# Shaping a minibinder against sorcin

A tyrosine near the end of sorcin's chain offers a binder two kinds of hold: a backbone for hydrogen bonding and an aromatic ring to lean against. Our target is this calcium-binding protein, from *Pongo abelii*, and its partner is a 79-residue minibinder. All structures and binding outcomes here are computed, not measured.

Target sequence: MAYPGHPGAGGGYYPGGYGGAPGGPAFPGQTQDPLYGYFAAVAGQDGQIDADELQRCLTQSGIAGGYKPFNLETCRLMVSMLDRDMSGTMGFNEFKELWAVLNGWRQHFISFDTDRSGTVDPQELQKALTTMGFRLSPQAVNSIAKRYSTNGKITFDDYIACCVKLRALTDSFRRRDTAQQGVVNFPYDDFIQCVMSV

Starting binder: PAVFRLSFDEFIQLAMEGEVYSPDIYDALREGRDPTRVPGMSPLFRRVVALMSLDEAERFARKFRRYPKIREYARRRRQ

Predicted structure:
């Protein structure tokens, strides 16, 4: 009889695969973890990458497909989101987690960017954020869309930066909402620290 | 110390507006002007600014000096 978590039939390959994204360039290497090659090319001897190295790694991986590569500020947010030890760096396991998250967010963006303009409108942003599990009021989403839109449109880089910030801020709030009341008393300095770190 | 009671939605809305510190707010506080009259604020952020003291603004500027946005503001103010 199989253990919990020991399936009775094989299915031993990478979850979700490492093939090319729809409409984007194919990822290299399919016989082992192809992401390790991209990571190792920029990582130092300690097996860690900083935001500059992450930017190069993501650019070389082609995760953005036909869209503009992520700018450095967005990559700094990505490191901050996964930097559990406050080192300003991430290892390969964190990079794999990031890549899976980015690929999922990219698929949602692609589904709304049907003309391949590289942008979505604020209504499409609202739907995408809701689909990703961000439970925000229309007022909160409108403020986000107003802030991150240019000429009424949100670029792929802005969309990803927005998603990273929302995830980091959600985590910060939930850590402080220990009684799960949906309300937190923020000392001013603590509030500013949360906001300025993203 | 001032404390903001925020729901999750209010926290996200305020945090995602992105302009939690402005030299104009600090200048108003330093000059004894009402900081809530600085133009361009959302009603929610104006509520937060109404609780801000000069001491809090100075602690903020010192504490977050390393952040690029704050360093850029500090450079502009010296000019």
């Amino acid at each position: 009889m199989a253990y919990p978590g020991h399936p009775g039939a094989g299915g031993g390959y990478y979850p979700g695969g490492y093939g090319g994204a729809p409409g984007g360039p194919a990822f290299p290497g399919q016989t082992q973890d192809p992401l390790y090659g991209y990571f190792a090319a920029v990582a130092g001897q300690d097996g860690q990458i900083d935001a500059d190295e992450l930017q190069r790694c993501l650019t070389q991986s082609g995760i953005a497909g036909g869209y503009k590569p992520f700018n450095l500020e967005t990559c700094r947010l990505m490191v901050s989101m996964l930097d559990r030890d406050m080192s300003g760096t991430m290892g390969f396991n964190e990079f794999k987690e990031l890549w899976a998250v980015l690929n999922g967010w990219r698929q949602h963006f692609i589904s709304f960017d049907t003309d391949r303009s590289g942008t979505v409108d604020p209504q499409e942003l609202q739907k995408a954020l809701t689909t990703m599990g961000f439970r925000l009021s229309p007022q909160a989403v409108n403020s986000i869309a107003k802030r991150y839109s240019t000429n009424g449109k949100i670029t792929f880089d802005d969309y990803i930066a927005c998603c990273v910030k929302l995830r980091a801020l959600t985590d910060s709030f939930r850590r402080r909402d220990t009684a799960q009341q949906g309300v937190v008393n923020f000392p001013y300095d603590d509030f500013i620290q949360c906001v300025m770190s993203v | 110390p001032a404390v903001f009671r925020l729901s999750f939605d209010e926290f996200i809305q305020l945090a995602m507006e992105g302009e939690v510190y402005s030299p104009d707010i600090y200048d108003a506080l330093r000059e004894g002007r009402d900081p809530t009259r600085v133009p361009g604020m959302s009603p929610l952020f104006r509520r937060v600014v109404a609780l801000m003291s000069l001491d809090e603004a100075e602690r903020f500027a010192r504490k977050f000096r390393r952040y690029p946005k704050i360093r850029e503001y500090a450079r502009r103010r010296r000019q």

The binder's short strand pairs with the target strand at Val184 and Phe186. Its first helix covers a hydrophobic surface that includes target Leu169, Phe173 and Phe191, and its third helix lies beside target Tyr188 and Ile192. Each variant is built on the running best and compared with it, beginning with this design.

## Phe8Thr/Glu17His/Phe60Ser

Grafting Phe8Thr/Glu17His/Phe60Ser onto the running best leaves its predicted grip about the same. In the first helix, Thr8 keeps only target Phe173 of the old ring's partners, while His17 gains a backbone hydrogen bond with target Arg147. In the third, Ser60 trades target Ile192 and Met196 for polar Asp189 and Gln193. Gains and losses may cancel, and the starting design stays.

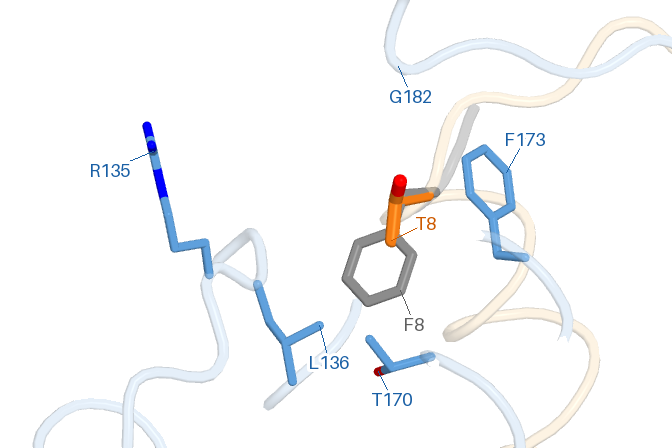
Phe8Thr, with the old side chain gray, the new one orange and target residues, including Leu136, Thr170 and Phe173, blue. Each close-up shows one of several predicted models, with close polar atoms joined by dashes; the discussion ignores those that don't recur across predictions.

## Leu6Phe/Leu14Ser

Swap in Leu6Phe/Leu14Ser and the design is predicted to bind much like the running best. On the strand, Phe6 preserves leucine's backbone bond to target Val184 and its contacts with Phe186 and Phe191. The small Ser14 nearly loses target Phe191, but binder Ala15 now meets that ring, perhaps compensating. Neither swap is kept.

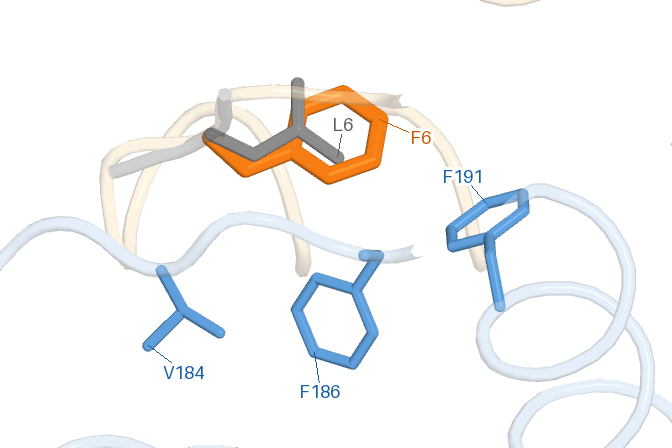
Leu6Phe beside target Val184, Phe186 and Phe191.

## Pro1Gln/Phe60Ile

All told, the Pro1Gln/Phe60Ile variant is predicted to bind slightly more strongly. At the binder's tip, Gln1 reaches target Pro187, where proline had no lasting partner. Ile60 rests against target Tyr188 instead of Ile192 and Met196. Either swap could supply the small gain, and both enter the running best.

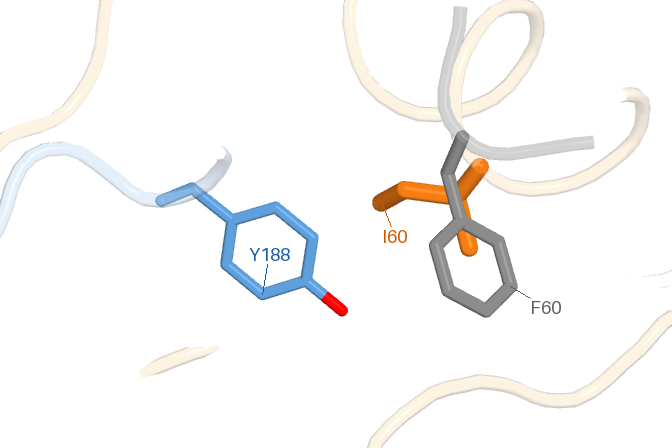
Phe60Ile near target Tyr188, with the old binder laid onto the new pose.

## Phe8Leu/Val38Ile

Adding Phe8Leu/Val38Ile leaves the modelled grip essentially unchanged. Leu8 holds target Thr170 and Phe173 but gives up Tyr3, Phe134, Leu136 and a backbone bond to Gly182. Binder position 38, in a loop, has no steady target contact before or after. The ring's wider reach seems dispensable, but the swaps are not retained.

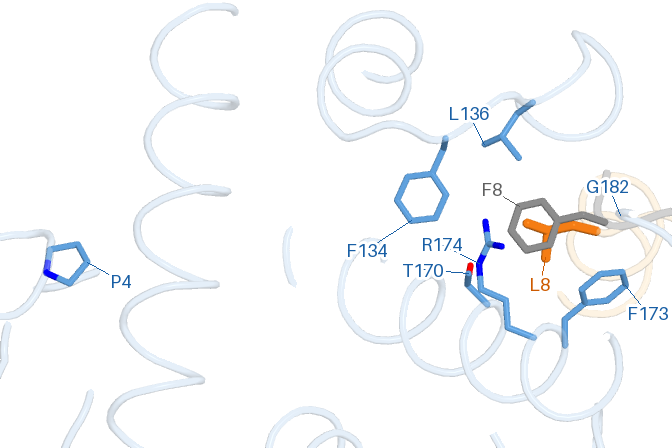
Phe8Leu among target Phe134, Leu136, Thr170, Phe173 and Gly182.

## Met52Ala

Swap in Met52Ala and the design ends up a stronger binder in the prediction. This loop methionine lies against target Tyr188, whereas alanine only grazes it. Binder Leu51 now meets that tyrosine, and binder Val48 reaches target Phe191. Removing bulk plausibly lets the second helix settle onto the target. Ala52 is carried forward.

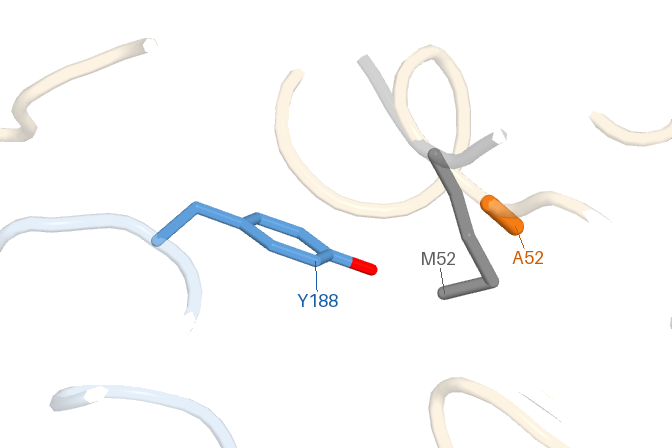
Met52Ala beside target Tyr188, with the old binder superimposed on the new pose.

## Arg5Tyr/Leu51Met

All told, the Arg5Tyr/Leu51Met variant is computed to bind far more weakly. On the strand, Tyr5 contacts target Asn185 where arginine contacted Val183. Met51 loses leucine's hold on target Tyr188, and binder Val48 leaves target Phe191. Undoing this second-helix packing may be the cost, though the strand swap could contribute. Both are dropped.

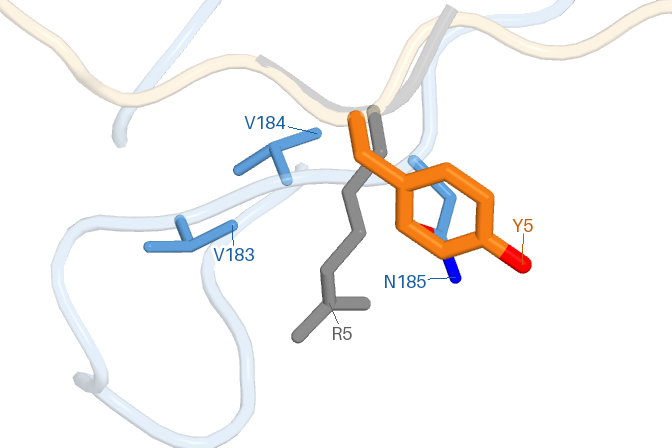
Arg5Tyr alongside target Val183, Val184 and Asn185.

## Asp9Ser/Val20Ile/Val48Ile

Grafting Asp9Ser/Val20Ile/Val48Ile onto the running best improves its predicted grip. Ser9 keeps aspartate's hydrogen bond to the backbone of target Ser137, and Ile48 keeps valine's contact with target Phe191. Position 20, in the first helix, moves from target Ile192 to Lys146 and Arg147. Next to it, binder Glu19 forms salt bridges with target Arg147 and Lys165, and binder Tyr21 hydrogen-bonds to target Lys146. Engaging this basic patch may explain the gain, though no single swap can be credited. All three are kept.

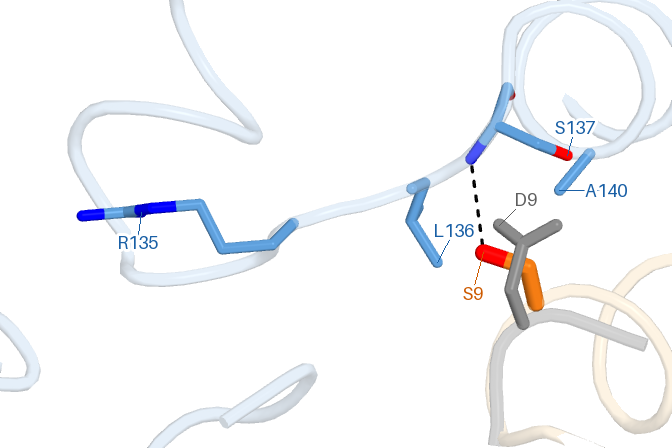
Asp9Ser near target Arg135, Leu136, Ser137 and Ala140.

## Ser9Asp/Asp24Glu/Ala52Met

Swap in Ser9Asp/Asp24Glu/Ala52Met and the expected binding is far weaker. Asp9 regains a hydrogen bond to target Ser137, position 24 stays out of contact, and Met52 returns to target Tyr188. The binder shifts, and its Glu19 salt bridges break. The restored contacts apparently cannot repay that loss, so the running best stands.

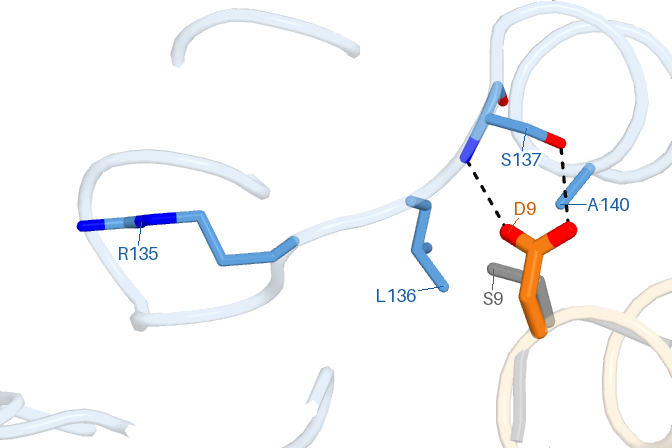
Ser9Asp near target Leu136, Ser137 and Ala140.

## Ala52Met/Tyr73Leu

Overall, the Ala52Met/Tyr73Leu variant is predicted to bind far more weakly. Leu73, in the fourth helix, brushes target Arg147 and Val195, where tyrosine had no steady partner. Met52 again presses on target Tyr188, and binder Glu19 again loses its salt bridges. The repetition casts suspicion on methionine without isolating it. Neither swap is kept.

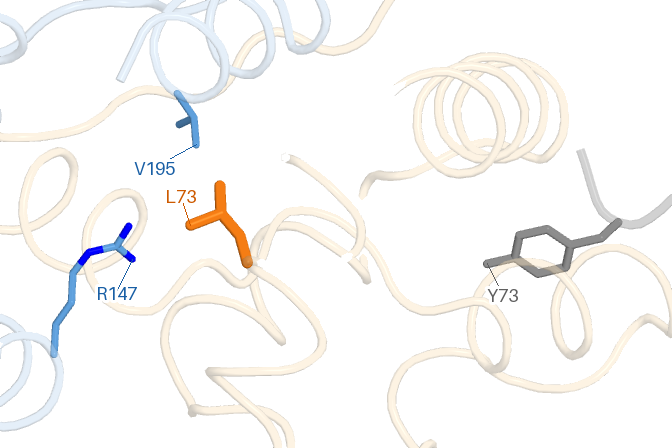
Tyr73Leu near target Arg147 and Val195, with the old binder laid onto the new pose.

## Phe8Leu/Met16Ile/Ala52Met

Grafting Phe8Leu/Met16Ile/Ala52Met onto the running best greatly loosens its modelled grip. Leu8 reaches less of the target than the ring does, and the branched Ile16, in the first helix, exchanges target Tyr148 for Leu169. Met52 meets target Tyr188, the pose shifts, and binder Ala2 loses its backbone bond to that tyrosine. Methionine at 52 remains the common suspect, and the variant is set aside.

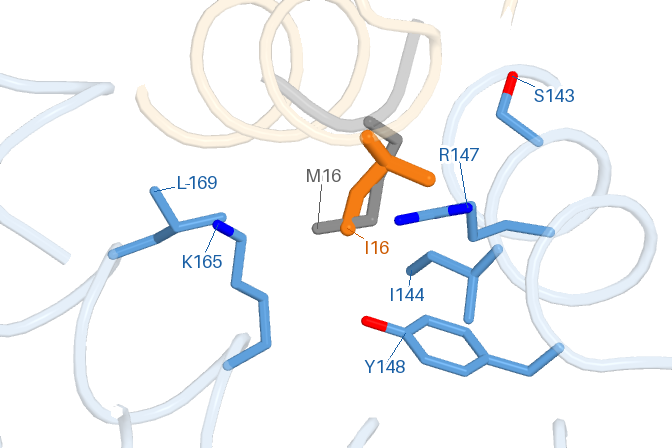
Met16Ile among target Ser143, Ile144, Arg147, Tyr148 and Leu169.

## Arg5Phe/Phe8Asn/Ile20Trp

Swap in Arg5Phe/Phe8Asn/Ile20Trp and predicted binding stays close to that of the running best. Phe5 adds target Val184 to arginine's strand contacts. Asn8 reaches less widely than phenylalanine but hydrogen-bonds to target Thr170, and Trp20 keeps isoleucine's partners, target Lys146 and Arg147. These positions appear tolerant, which hints that Leu51Met, more than a ring at position 5, hurts the Arg5Tyr/Leu51Met variant. The running best is unchanged.

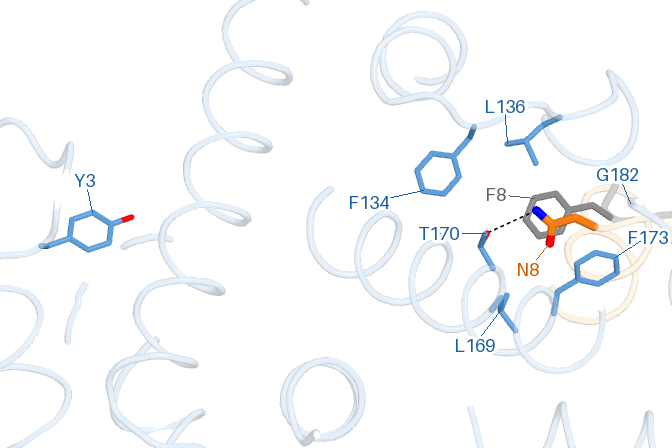
Phe8Asn among target Phe134, Leu136, Thr170 and Phe173.

## Ala52Tyr

All told, the Ala52Tyr variant is computed to bind far more weakly. Unlike alanine, the new ring lies against target Tyr188 and hydrogen-bonds to it. Yet the binder moves, losing its Glu19 salt bridges and the contact between its Ile20 and target Lys146. This lone swap agrees with the methionine variants: bulk here seems to buy a local contact at the expense of the wider fit. Ala52 stays.

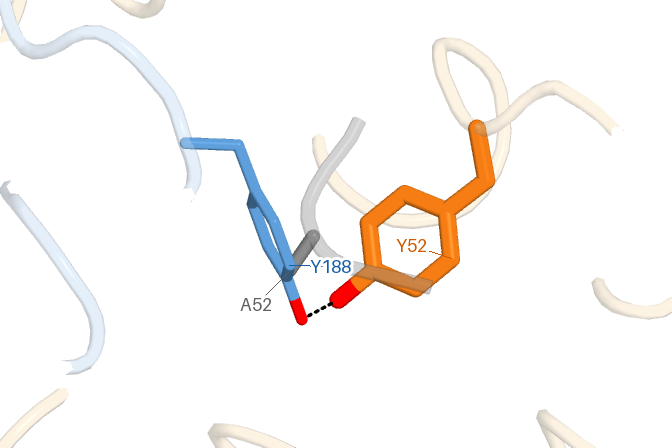
Ala52Tyr beside target Tyr188, with the old binder superimposed on the new pose.

## Gly18Met/Val38Ile

Grafting Gly18Met/Val38Ile onto the running best tightens its predicted grip. Met18 extends from the first helix to target Val195, a hydrophobic contact that glycine lacks, and methionine also generally suits a helix better. Binder Lys69 and Tyr73 pick up target Tyr148 and Lys146, respectively. Ile38 still has no steady partner, so Met18 is the likelier contributor, though it is not tested alone. Both are carried forward.

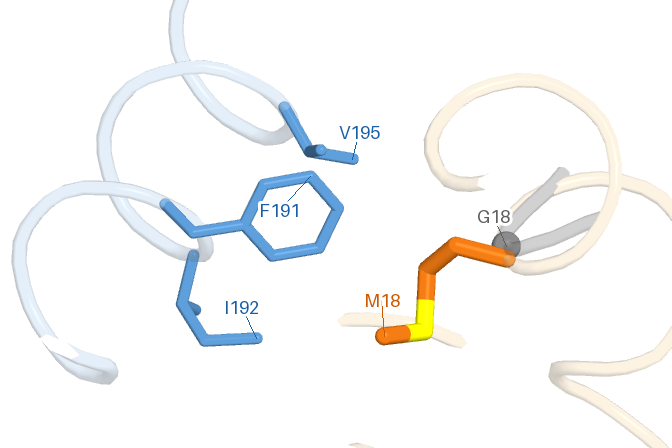
Gly18Met near target Phe191, Ile192 and Val195.

## Gln1Pro/Ile12Arg

Swap in Gln1Pro/Ile12Arg and the design is expected to be a weaker binder. Pro1 forfeits glutamine's contacts with target Pro187 and Asp189. In the first helix, Arg12 loses target Ile144 but hydrogen-bonds to Thr170 and the Arg135 backbone. It also brings a charged side chain against target Leu136, Leu166 and Leu169, which may be costly. Either swap could be responsible, and neither is kept.

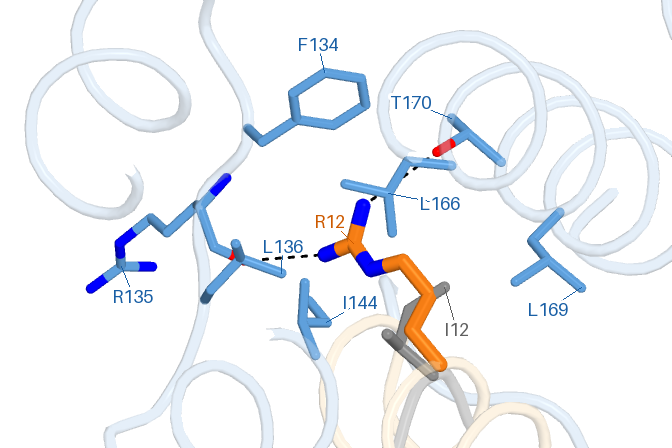
Ile12Arg among target Arg135, Leu136, Ile144, Leu166, Leu169 and Thr170.

## Pro1Gln/Asp9Ser/Gly18Met/Val20Ile/Val38Ile/Val48Ile/Met52Ala/Phe60Ile

These accumulated swaps make up the best design overall. It is predicted to bind far better than the start, with a confidently modelled interface.

Final binder: QAVFRLSFSEFIQLAMEMEIYSPDIYDALREGRDPTRIPGMSPLFRRIVALASLDEAERIARKFRRYPKIREYARRRRQ

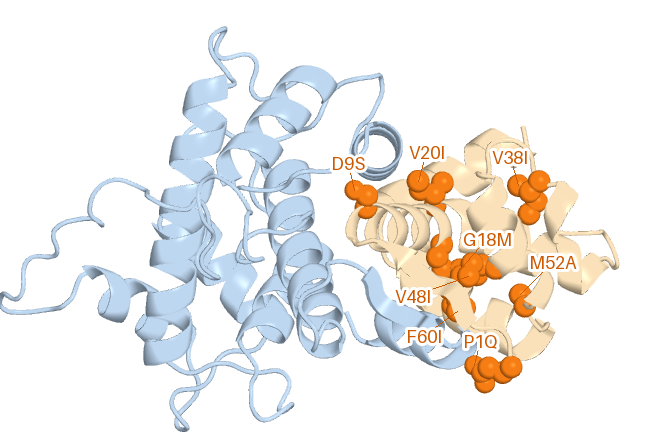
The final complex, with the target pale blue, the binder pale orange and side chains that differ from the start as orange spheres.

What does sorcin want from a binder? The predictions favor designs whose backbone at positions 2, 4 and 6 pairs with target Tyr188, Phe186 and Val184. They also favor a hydrophobic face on the first helix, with Phe11, Ile12 and Met18 covering the target surface around Leu169, Phe173, Phe191 and Val195. An acidic Glu19 complements target Arg147 and Lys165, while binder Ile48 and Leu51 supply aliphatic side chains for the target rings of Phe191 and Tyr188. Binder position 8 accepts varied side chains, and position 20 appears to have room for a large one.

Charge at binder position 12 and replacement of Leu51 deserve caution, although neither is tested alone. The clearest preference is for a small residue at position 52: avoid methionine or tyrosine there, since both touch target Tyr188 more fully and still weaken predicted binding.